User: The target is the glycine cleavage system H protein. Which part of it does this 92-residue minibinder cover?

Target sequence: MPTSAGCWRSRSGTAAFPPGSSPCPSIGGRPDVSVPLDRRYTRDHEWVRLDGDEATVGITAYAAEQLGDIVFVELPDVGRALEAAQSFGVVESVKAVSDLFAPLGGEVLATNDTLVGSPELVNSDPYEGGWMIRVRVSDPGDLDELLDGPGYDAVVAPG

Starting binder: DLEAAAERIIDLFYEALKADYSDPDEIERKAELLYRAVAAFGDDSARVRRLFNTFNSALRSSSGRDRQRIVVSFLREMFRFFRAALERREAQ

Co-folded model of the target and the binder:
Amino acid sequence: MPTSAGCWRSRSGTAAFPPGSSPCPSIGGRPDVSVPLDRRYTRDHEWVRLDGDEATVGITAYAAEQLGDIVFVELPDVGRALEAAQSFGVVESVKAVSDLFAPLGGEVLATNDTLVGSPELVNSDPYEGGWMIRVRVSDPGDLDELLDGPGYDAVVAPG
Amino acid sequence: DLEAAAERIIDLFYEALKADYSDPDEIERKAELLYRAVAAFGDDSARVRRLFNTFNSALRSSSGRDRQRIVVSFLREMFRFFRAALERREAQ
């Protein structure tokens, strides 16, 4: 299927979207803002990917594009306890300084230290290399407040 | 072109952030390129030079993990100066 549906095959093998999705430009076709379907989203443009009782958190490609070139990312200390909607960090870009908000409550298990020297990964690879924190989820009920991919696309679509 | 000049300075920030923290000569070279570009972009080159000289003194007396903190702190100060200068020039 790579010839007809697989315009989006990269050499890295990053297949963030279902088969049939296309990151190539198309006239009035599927939006390039389609987000990974394997995770949940906030209205503040954070994404959450679950792996058991651990959650990885970052910001969406839309958010990174709106911020422009990100130069500094400030993240919390490992071991910090977060509540849903609590500020956990800061991004500084040419255009703005913006808070990052926790999509769910939990204890910070890890932070992406690569973002100290390579903050542009948030712009260039928001869903993989641009991850920010990993947390142990304290209340699985927090997930019920999060948007799925189509729900999040609706938040950014009326632009 | 203002946008192109700003983009070049942003690239210098990325280069400085990627410096080998075990090599203070490399850090100084990248920080010097950056501060000179930021000084030329803004209106207060004396202030930017003082920030660099203070930074370089701290860099030379530092080691280990304190060096990364010192470098990042300097770069954040430079970036805030740069953003303020960019905002002023965009308003013109």
């Amino acid at each position: 299927m790579p010839t007809s549906a697989g315009c989006w095959r990269s050499r890295s093998g990053t297949a963030a979207f279902p088969p049939g999705s296309s990151p190539c430009p198309s006239i009035g076709g599927r939006p390039d803002v389609s987000v990974p379907l394997d995770r949940r989203y906030t209205r503040d443009h954070e994404w959450v990917r679950l792996d058991g009782d651990e959650a990885t958190v970052g910001i969406t490609a839309y958010a990174a594009e709106q911020l422009g070139d990100i130069v500094f990312v400030e993240l919390p200390d490992v071991g910090r306890a977060l509540e849903a909607a609590q500020s956990f960090g800061v991004v500084e870009s040419v255009k703005a300084v913006s808070d990052l908000f926790a999509p769910l409550g939990g204890e910070v298990l890890a932070t992406n230290d690569t973002l100290v020297g390579s903050p542009e990964l948030v712009n260039s690879d928001p869903y993989e290399g641009g991850w920010m924190i990993r947390v142990r989820v304290s209340d699985p009920g927090d997930l019920d407040e999060l948007l799925d991919g189509p729900g999040y696309d609706a938040v950014v679509a009326p632009g | 072109d203002l946008e192109a000049a700003a983009e070049r300075i942003i690239d210098l920030f990325y280069e400085a952030l990627k410096a080998d923290y075990s090599d203070p000569d490399e850090i100084e070279r990248k920080a010097e390129l950056l501060y000179r570009a930021v000084a030329a972009f803004g209106d207060d080159s004396a202030r930017v030079r003082r920030l660099f000289n203070t930074f370089n003194s701290a860099l030379r007396s530092s080691s280990g993990r304190d060096r990364q903190r010192i470098v990042v702190s300097f770069l954040r100060e430079m970036f805030r100066f740069f953003r303020a200068a960019l905002e002023r020039r965009e308003a013109q």

Expert: The site centres on the target's hydrophobic Val71, Phe72 and Val94, extends to Gly117 and Pro119, and is bordered by acidic Asp69, Glu74, Glu92 and Glu120. The binder faces it with helices 1 and 4. Every structure and binding verdict here comes from computation, with no experimental measurement behind it.

User: What does I10M/F13E/K18E/R83E do?

Expert: On binder helix 1, Ile10 rests against the target's Asp69 and Val94, Phe13 meets Val71, and Lys18 bonds to Glu120 and the Gly117 backbone. On helix 4, Arg83 lies against Val94. The candidate is a large predicted loss, with no reliable placement on the target. Three new glutamates probably suit this acidic site poorly.

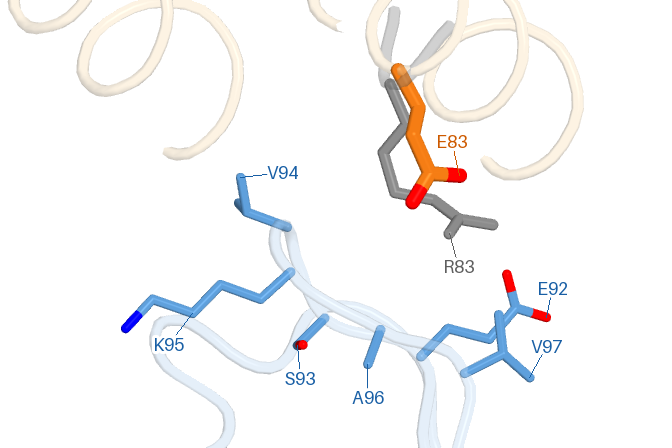
R83E is overlaid on the earlier pose, with the old side chain gray, the new one orange, and target residues including Glu92 and Val94 blue. Throughout, dashed lines are the polar contacts of just the one model drawn; the text follows the consensus of the predictions, so the two can differ.

User: And F13L/Y14K/K18M/F79M?

Expert: Besides Phe13 and Lys18, this replaces binder Tyr14, which hydrogen-bonds to the target's Ile70 backbone and contacts Val71, Pro119 and Glu120, and Phe79, which spans Val71, Phe72 and Glu92 through Val94. It is far inferior by the score, and its pose is uncertain. Removing three aromatic rings may leave the hydrophobic patch poorly covered.

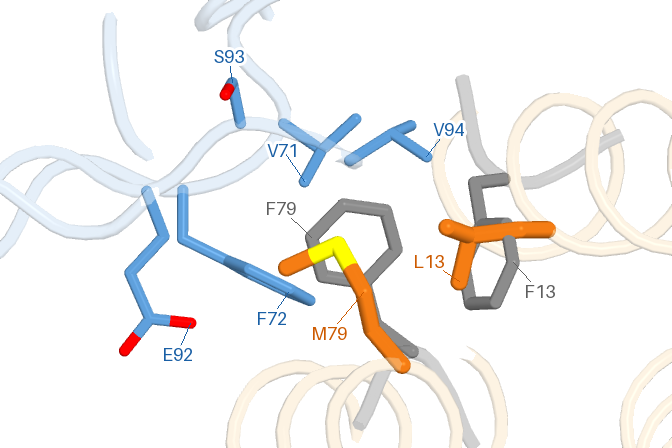
F79M and F13L appear with target Val71, Phe72 and Val94.

User: How about K18I/Q68E/L75A/L86M?

Expert: Binder Lys18 holds Gly117 and Glu120, while on helix 4 Leu75 meets the target's Phe72, Gln68 grazes Val116 and Leu86 grazes Val94. A large predicted loss follows, without a dependable pose. Losing the lysine's bonds and shrinking Leu75 are both plausible causes.

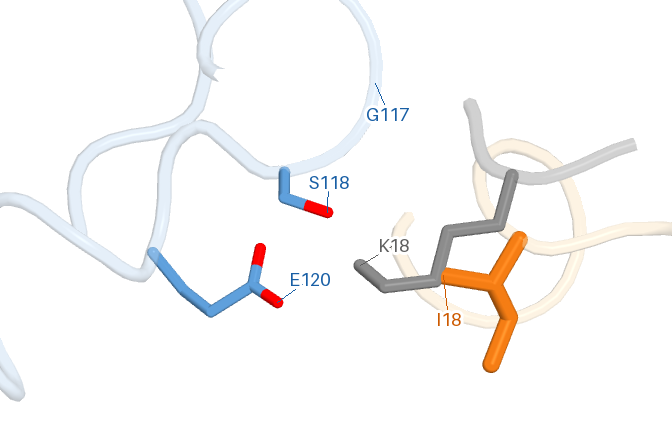
K18I is shown beside target Gly117, Ser118 and Glu120.

User: What about R83L alone?

Expert: Binder Arg83 leans on the target's Val94. Leucine there is far inferior by the score, and the complex cannot be modelled confidently. Since leucine could also pack against valine, arginine's reach or its charge near the target's Glu92 probably matters.

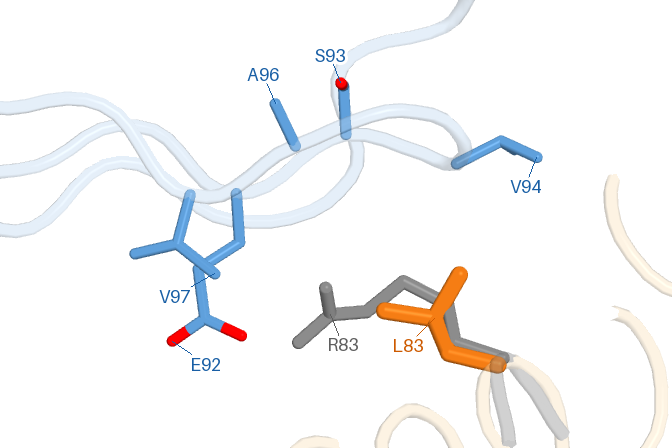
R83L is overlaid on the earlier pose near target Glu92, Ser93 and Val94.

User: What happens with Q68E/V72A/F79E/R80W?

Expert: All sit on binder helix 4: Gln68 brushes the target's Val116, Val72 touches Phe72, Phe79 covers the hydrophobic centre, and Arg80 pairs with Glu92. The predicted loss is large, leaving no trustworthy contacts. A carboxylate on the hydrophobic patch and a missing salt bridge could each be costly.

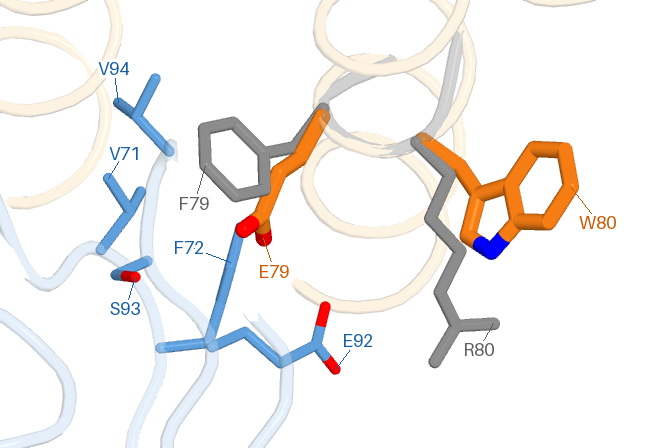
F79E and R80W are overlaid on the earlier pose by target Val71, Phe72 and Glu92.

User: And E7R?

Expert: Glu7, on binder helix 1, has no lasting target contact. This candidate is superior by the score and becomes the best design so far, so later candidates build on it. Arg7 forms a salt bridge with the target's Asp69, likely turning a repulsion between acids into an attraction.

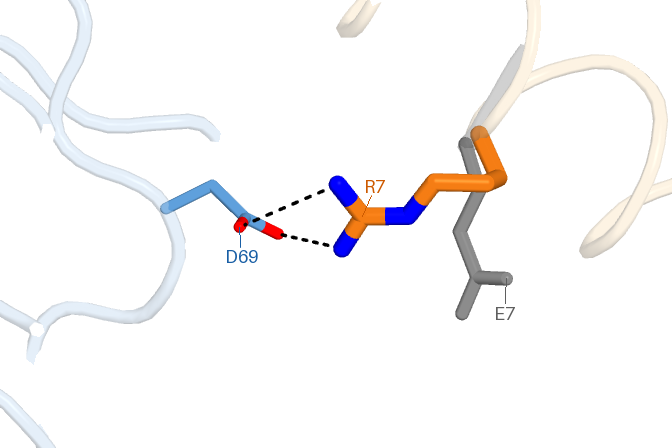
E7R is shown with target Asp69.

User: How does I10L/K18I/L75F/R76M fare?

Expert: Binder Ile10 touches the target's Asp69 and Val94, and Lys18 holds Gly117 and Glu120. Leu75 and Arg76 meet Phe72, with Arg76 also bridging Glu74 and Glu92. The result is a large predicted loss with an unresolved pose, perhaps because salt bridges vanish from both helices.

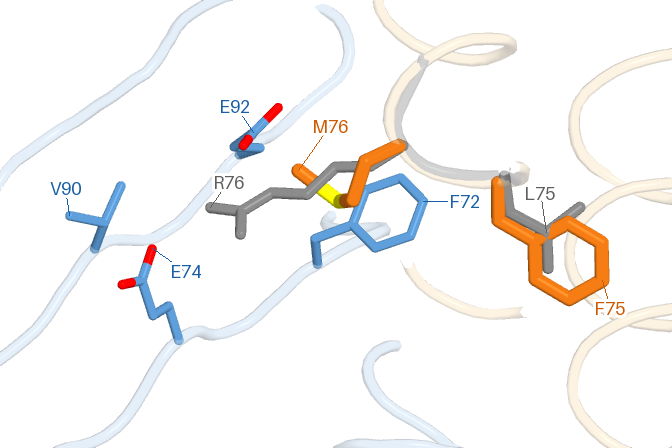
R76M and L75F are overlaid on the earlier pose near target Phe72, Glu74 and Glu92.

User: What about I10S/L17N/K18L/L86Y?

Expert: Along with Ile10 and Lys18, this changes binder Leu17, lying against the target's Val71, Gly117 and Pro119, and Leu86, skimming Val94. It is far inferior by the score. Ser10 keeps only Asp69 and Leu18 loses steady contact, although Asn17 hydrogen-bonds to the Val116 and Gly117 backbones, and binder Tyr86 and Glu3 reach Lys95. These additions apparently cannot replace the lost packing and lysine bonds.

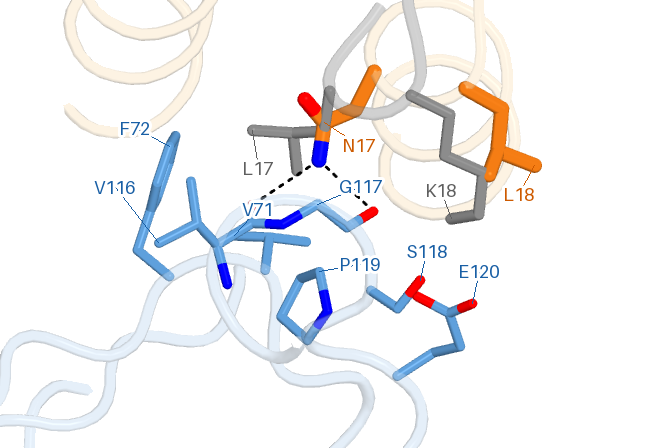
L17N and K18L appear with target Val116, Gly117, Pro119 and Glu120.

User: And I10H/L17V/F79R/R83S?

Expert: Binder Ile10, Leu17 and Phe79 cover hydrophobic target residues including Val71, Val94 and Pro119. In the best design so far, Arg83 bonds to Glu92 and the Ser93 backbone as well as touching Val94. This is a large predicted loss, with no credible pose. Burying a charge at 79 or shortening 83 could explain it.

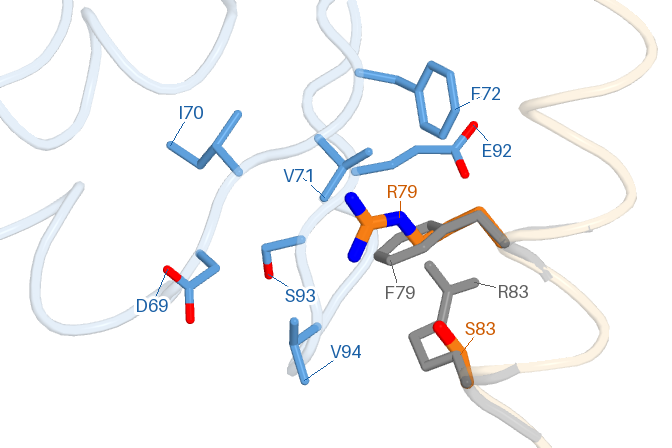
F79R and R83S are overlaid on the earlier pose beside target Val71, Phe72, Glu92 and Val94.

User: What does E87Q do?

Expert: Glu87, on binder helix 4, makes no consistent target contact. The candidate is about level by the score and is not kept. Gln87 only brushes the target's Val94 and Lys95, and binder Val72 slips off Phe72. Position 87 seems peripheral.

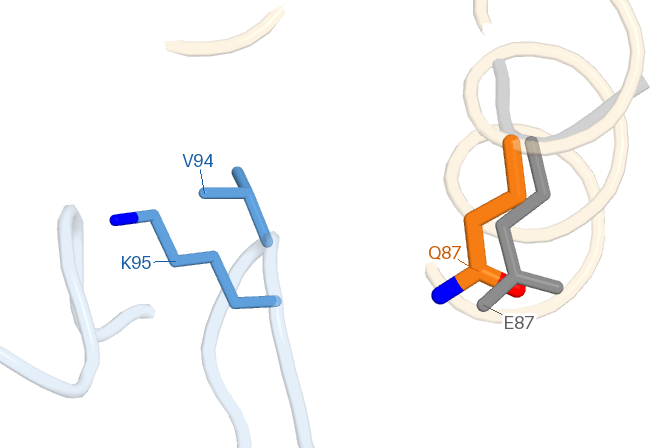
E87Q is shown with target Val94 and Lys95.

User: And K18L alone?

Expert: Binder Lys18 hydrogen-bonds to the target's Gly117 backbone and pairs with Glu120. Replacing it gives a predicted loss. Leu18 just grazes Gly117 and Ser118, and its side chain can form neither bond, which suggests that the lysine's charged tip contributes.

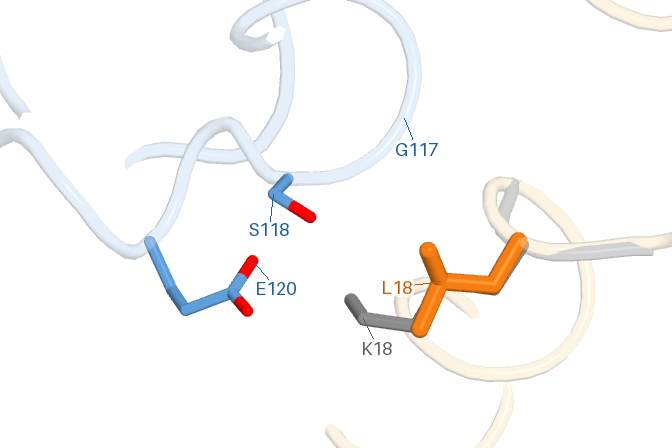
K18L appears beside target Gly117, Ser118 and Glu120.

User: How about R7A/Y14H/R76K/L86I?

Expert: Binder Arg7 pairs with the target's Asp69, Tyr14 spans Ile70, Val71, Pro119 and Glu120, Arg76 engages Phe72, Glu74 and Glu92, and Leu86 skims Val94. By the score, the candidate is far inferior. Ala7 loses Asp69, His14 keeps only the Ile70 backbone bond, Lys76 loses Glu92, and Ile86 stays marginal. The lost packing and salt bridges probably add up.

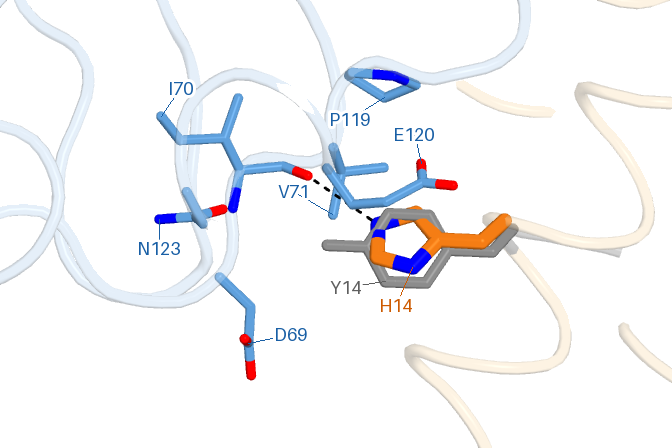
Y14H is shown with target Ile70, Val71, Pro119 and Glu120.

User: What comes of Q68D/L75E/F79Y/L86M?

Expert: Binder Gln68 now rests on the target's Val116, Leu75 and Phe79 share Phe72, and Leu86 lightly touches Val94. A large predicted loss results, and the placement is unreliable. Added acids near an acidic site, or a buried tyrosine hydroxyl, may be responsible.

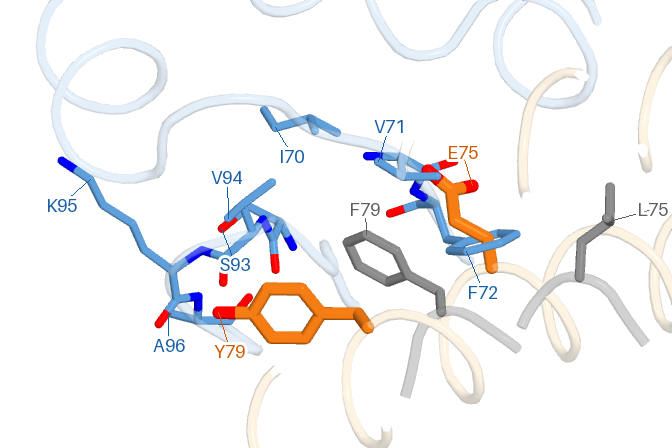
F79Y and L75E are overlaid on the earlier pose near target Val71, Phe72 and Val94.

User: And D43G/N56L/M78L/E87Q?

Expert: Binder Asp43 is in a loop, Asn56 in helix 3, and Met78 and Glu87 in helix 4, all without steady target contacts. Together the edits give a predicted gain, making this the best design so far, and all four carry forward. Gln87 brushes the target's Val94 and Lys95, the others remain off the interface, and binder Phe79 loses contact with Glu92. These contacts do not explain the gain. E87Q alone changes little, so an effect on the binder's own fold is possible.

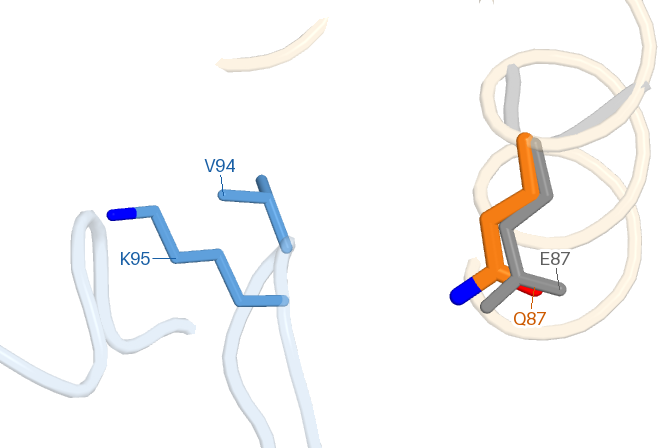
E87Q appears beside target Val94 and Lys95.

User: What about L17R/K18Y/R76K/R80N?

Expert: Binder Leu17 and Lys18 engage the target's Gly117, Pro119 and Glu120, while Arg76 and Arg80 both pair with Glu92. The candidate is far inferior by the score. Arg17 reaches Phe72, Pro119 and the Val116 backbone, and Lys76 keeps the Glu74 and Glu92 bridges, but Tyr18 and Asn80 hardly reach the target. Their missing salt bridges are a likely cost.

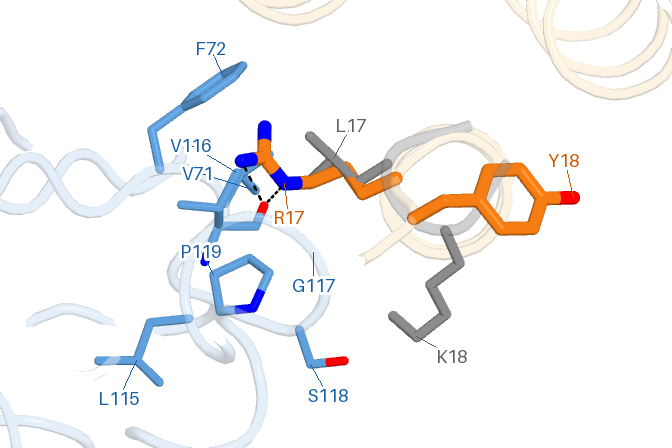
L17R and K18Y are shown with target Phe72, Val116, Gly117 and Pro119.

User: How does L86Y fare?

Expert: Binder Leu86 has no persistent target contact at this stage. The score is essentially unchanged, so leucine stays. Binder Tyr86 and Phe82 now meet the target's Val94 and Phe79 regains Glu92, but Arg83 loses its Ser93 backbone bond. These shifts may cancel.

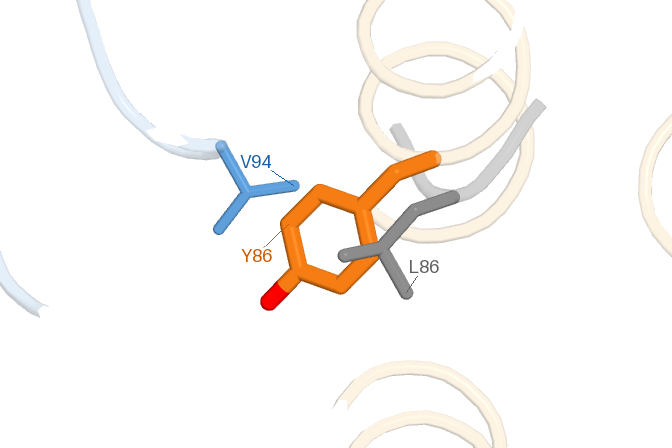
L86Y is shown with target Val94.

User: And R7G/L17H/K18S/Q87F?

Expert: Binder Arg7 pairs with the target's Asp69, Leu17 covers Gly117 and Pro119, Lys18 bonds to Gly117 and Glu120, and Gln87 skims Val94 and Lys95. The predicted loss is large. His17 adds backbone bonds to Val71 and Val116, but Gly7 loses contact, and Ser18 and Phe87 touch only faintly. The lost salt bridges probably outweigh the additions, and glycine may weaken helix 1.

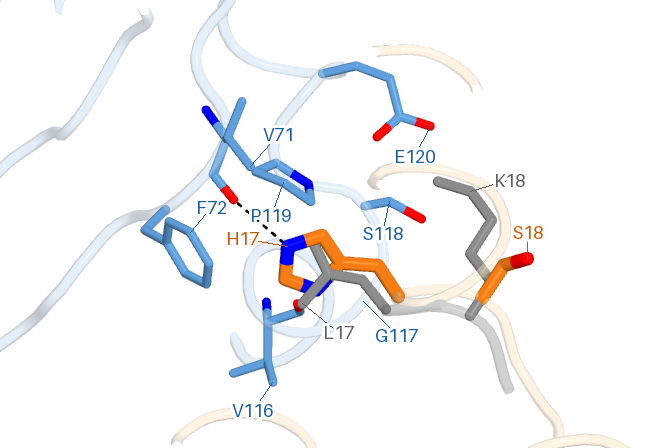
L17H and K18S appear with target Val71, Val116, Gly117 and Glu120.

User: What does R65K do?

Expert: Arg65, on binder helix 4, has no stable partner on the target. There is no clear predicted gain or loss, and the edit is dropped. Lys65 also stays off the interface, where a swap that preserves charge would be expected to matter little.

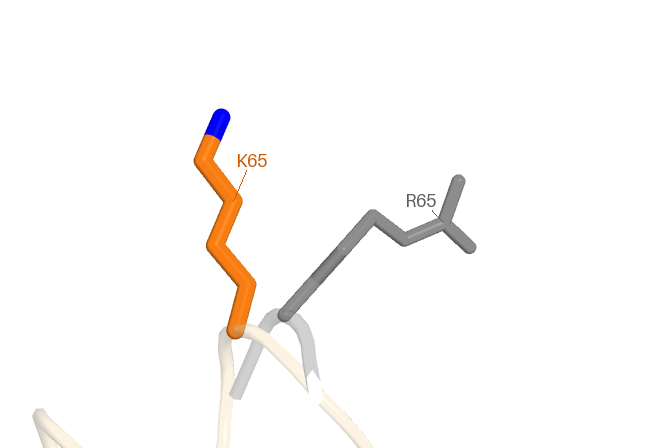
R65K is shown with no target residue near enough to draw.

User: Which design is best overall?

Expert: The one carrying E7R/D43G/N56L/M78L/E87Q, which is superior to the start by the score and has a confidently predicted interface.

Its sequence: DLEAAARRIIDLFYEALKADYSDPDEIERKAELLYRAVAAFGGDSARVRRLFNTFLSALRSSSGRDRQRIVVSFLRELFRFFRAALQRREAQ

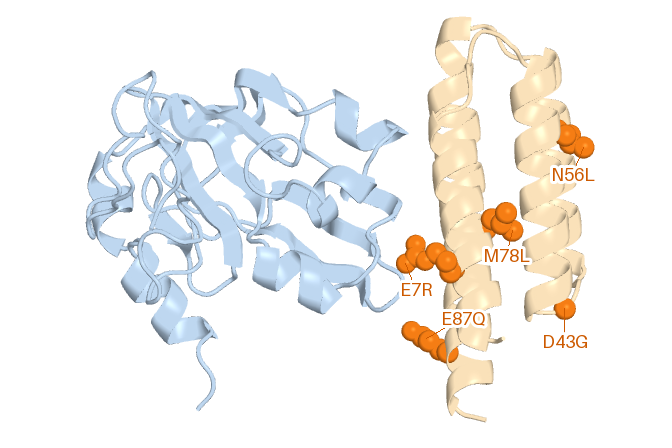
The whole final complex shows the target in pale blue and the binder in pale orange, with side chains changed from the start as orange spheres.

User: What does this target want from a binder?

Expert: The predictions favor a hydrophobic centre ringed by positive charge. Binder Phe79, supported by Ile10, Phe13 and Leu75, covers the target's Val71, Phe72 and Val94. Binder Tyr14 combines aromatic packing with a bond to the Ile70 backbone, and Leu17 covers Pro119. These positions change only alongside others, so their individual requirements are inferred.

Around them, the predictions favor long basic side chains on the binder: Arg7 for the target's Asp69, Lys18 for Glu120 and the Gly117 backbone, Arg76 for Glu74 and Glu92, and Arg80 and Arg83 for Glu92. Single edits support positions 7, 18 and 83 most directly, whereas those at 65, 86 and 87 make little difference.

They argue against adding acids to the binding face, replacing Lys18 or Arg83 with leucine, and giving up central packing or salt bridges in exchange for scattered new contacts.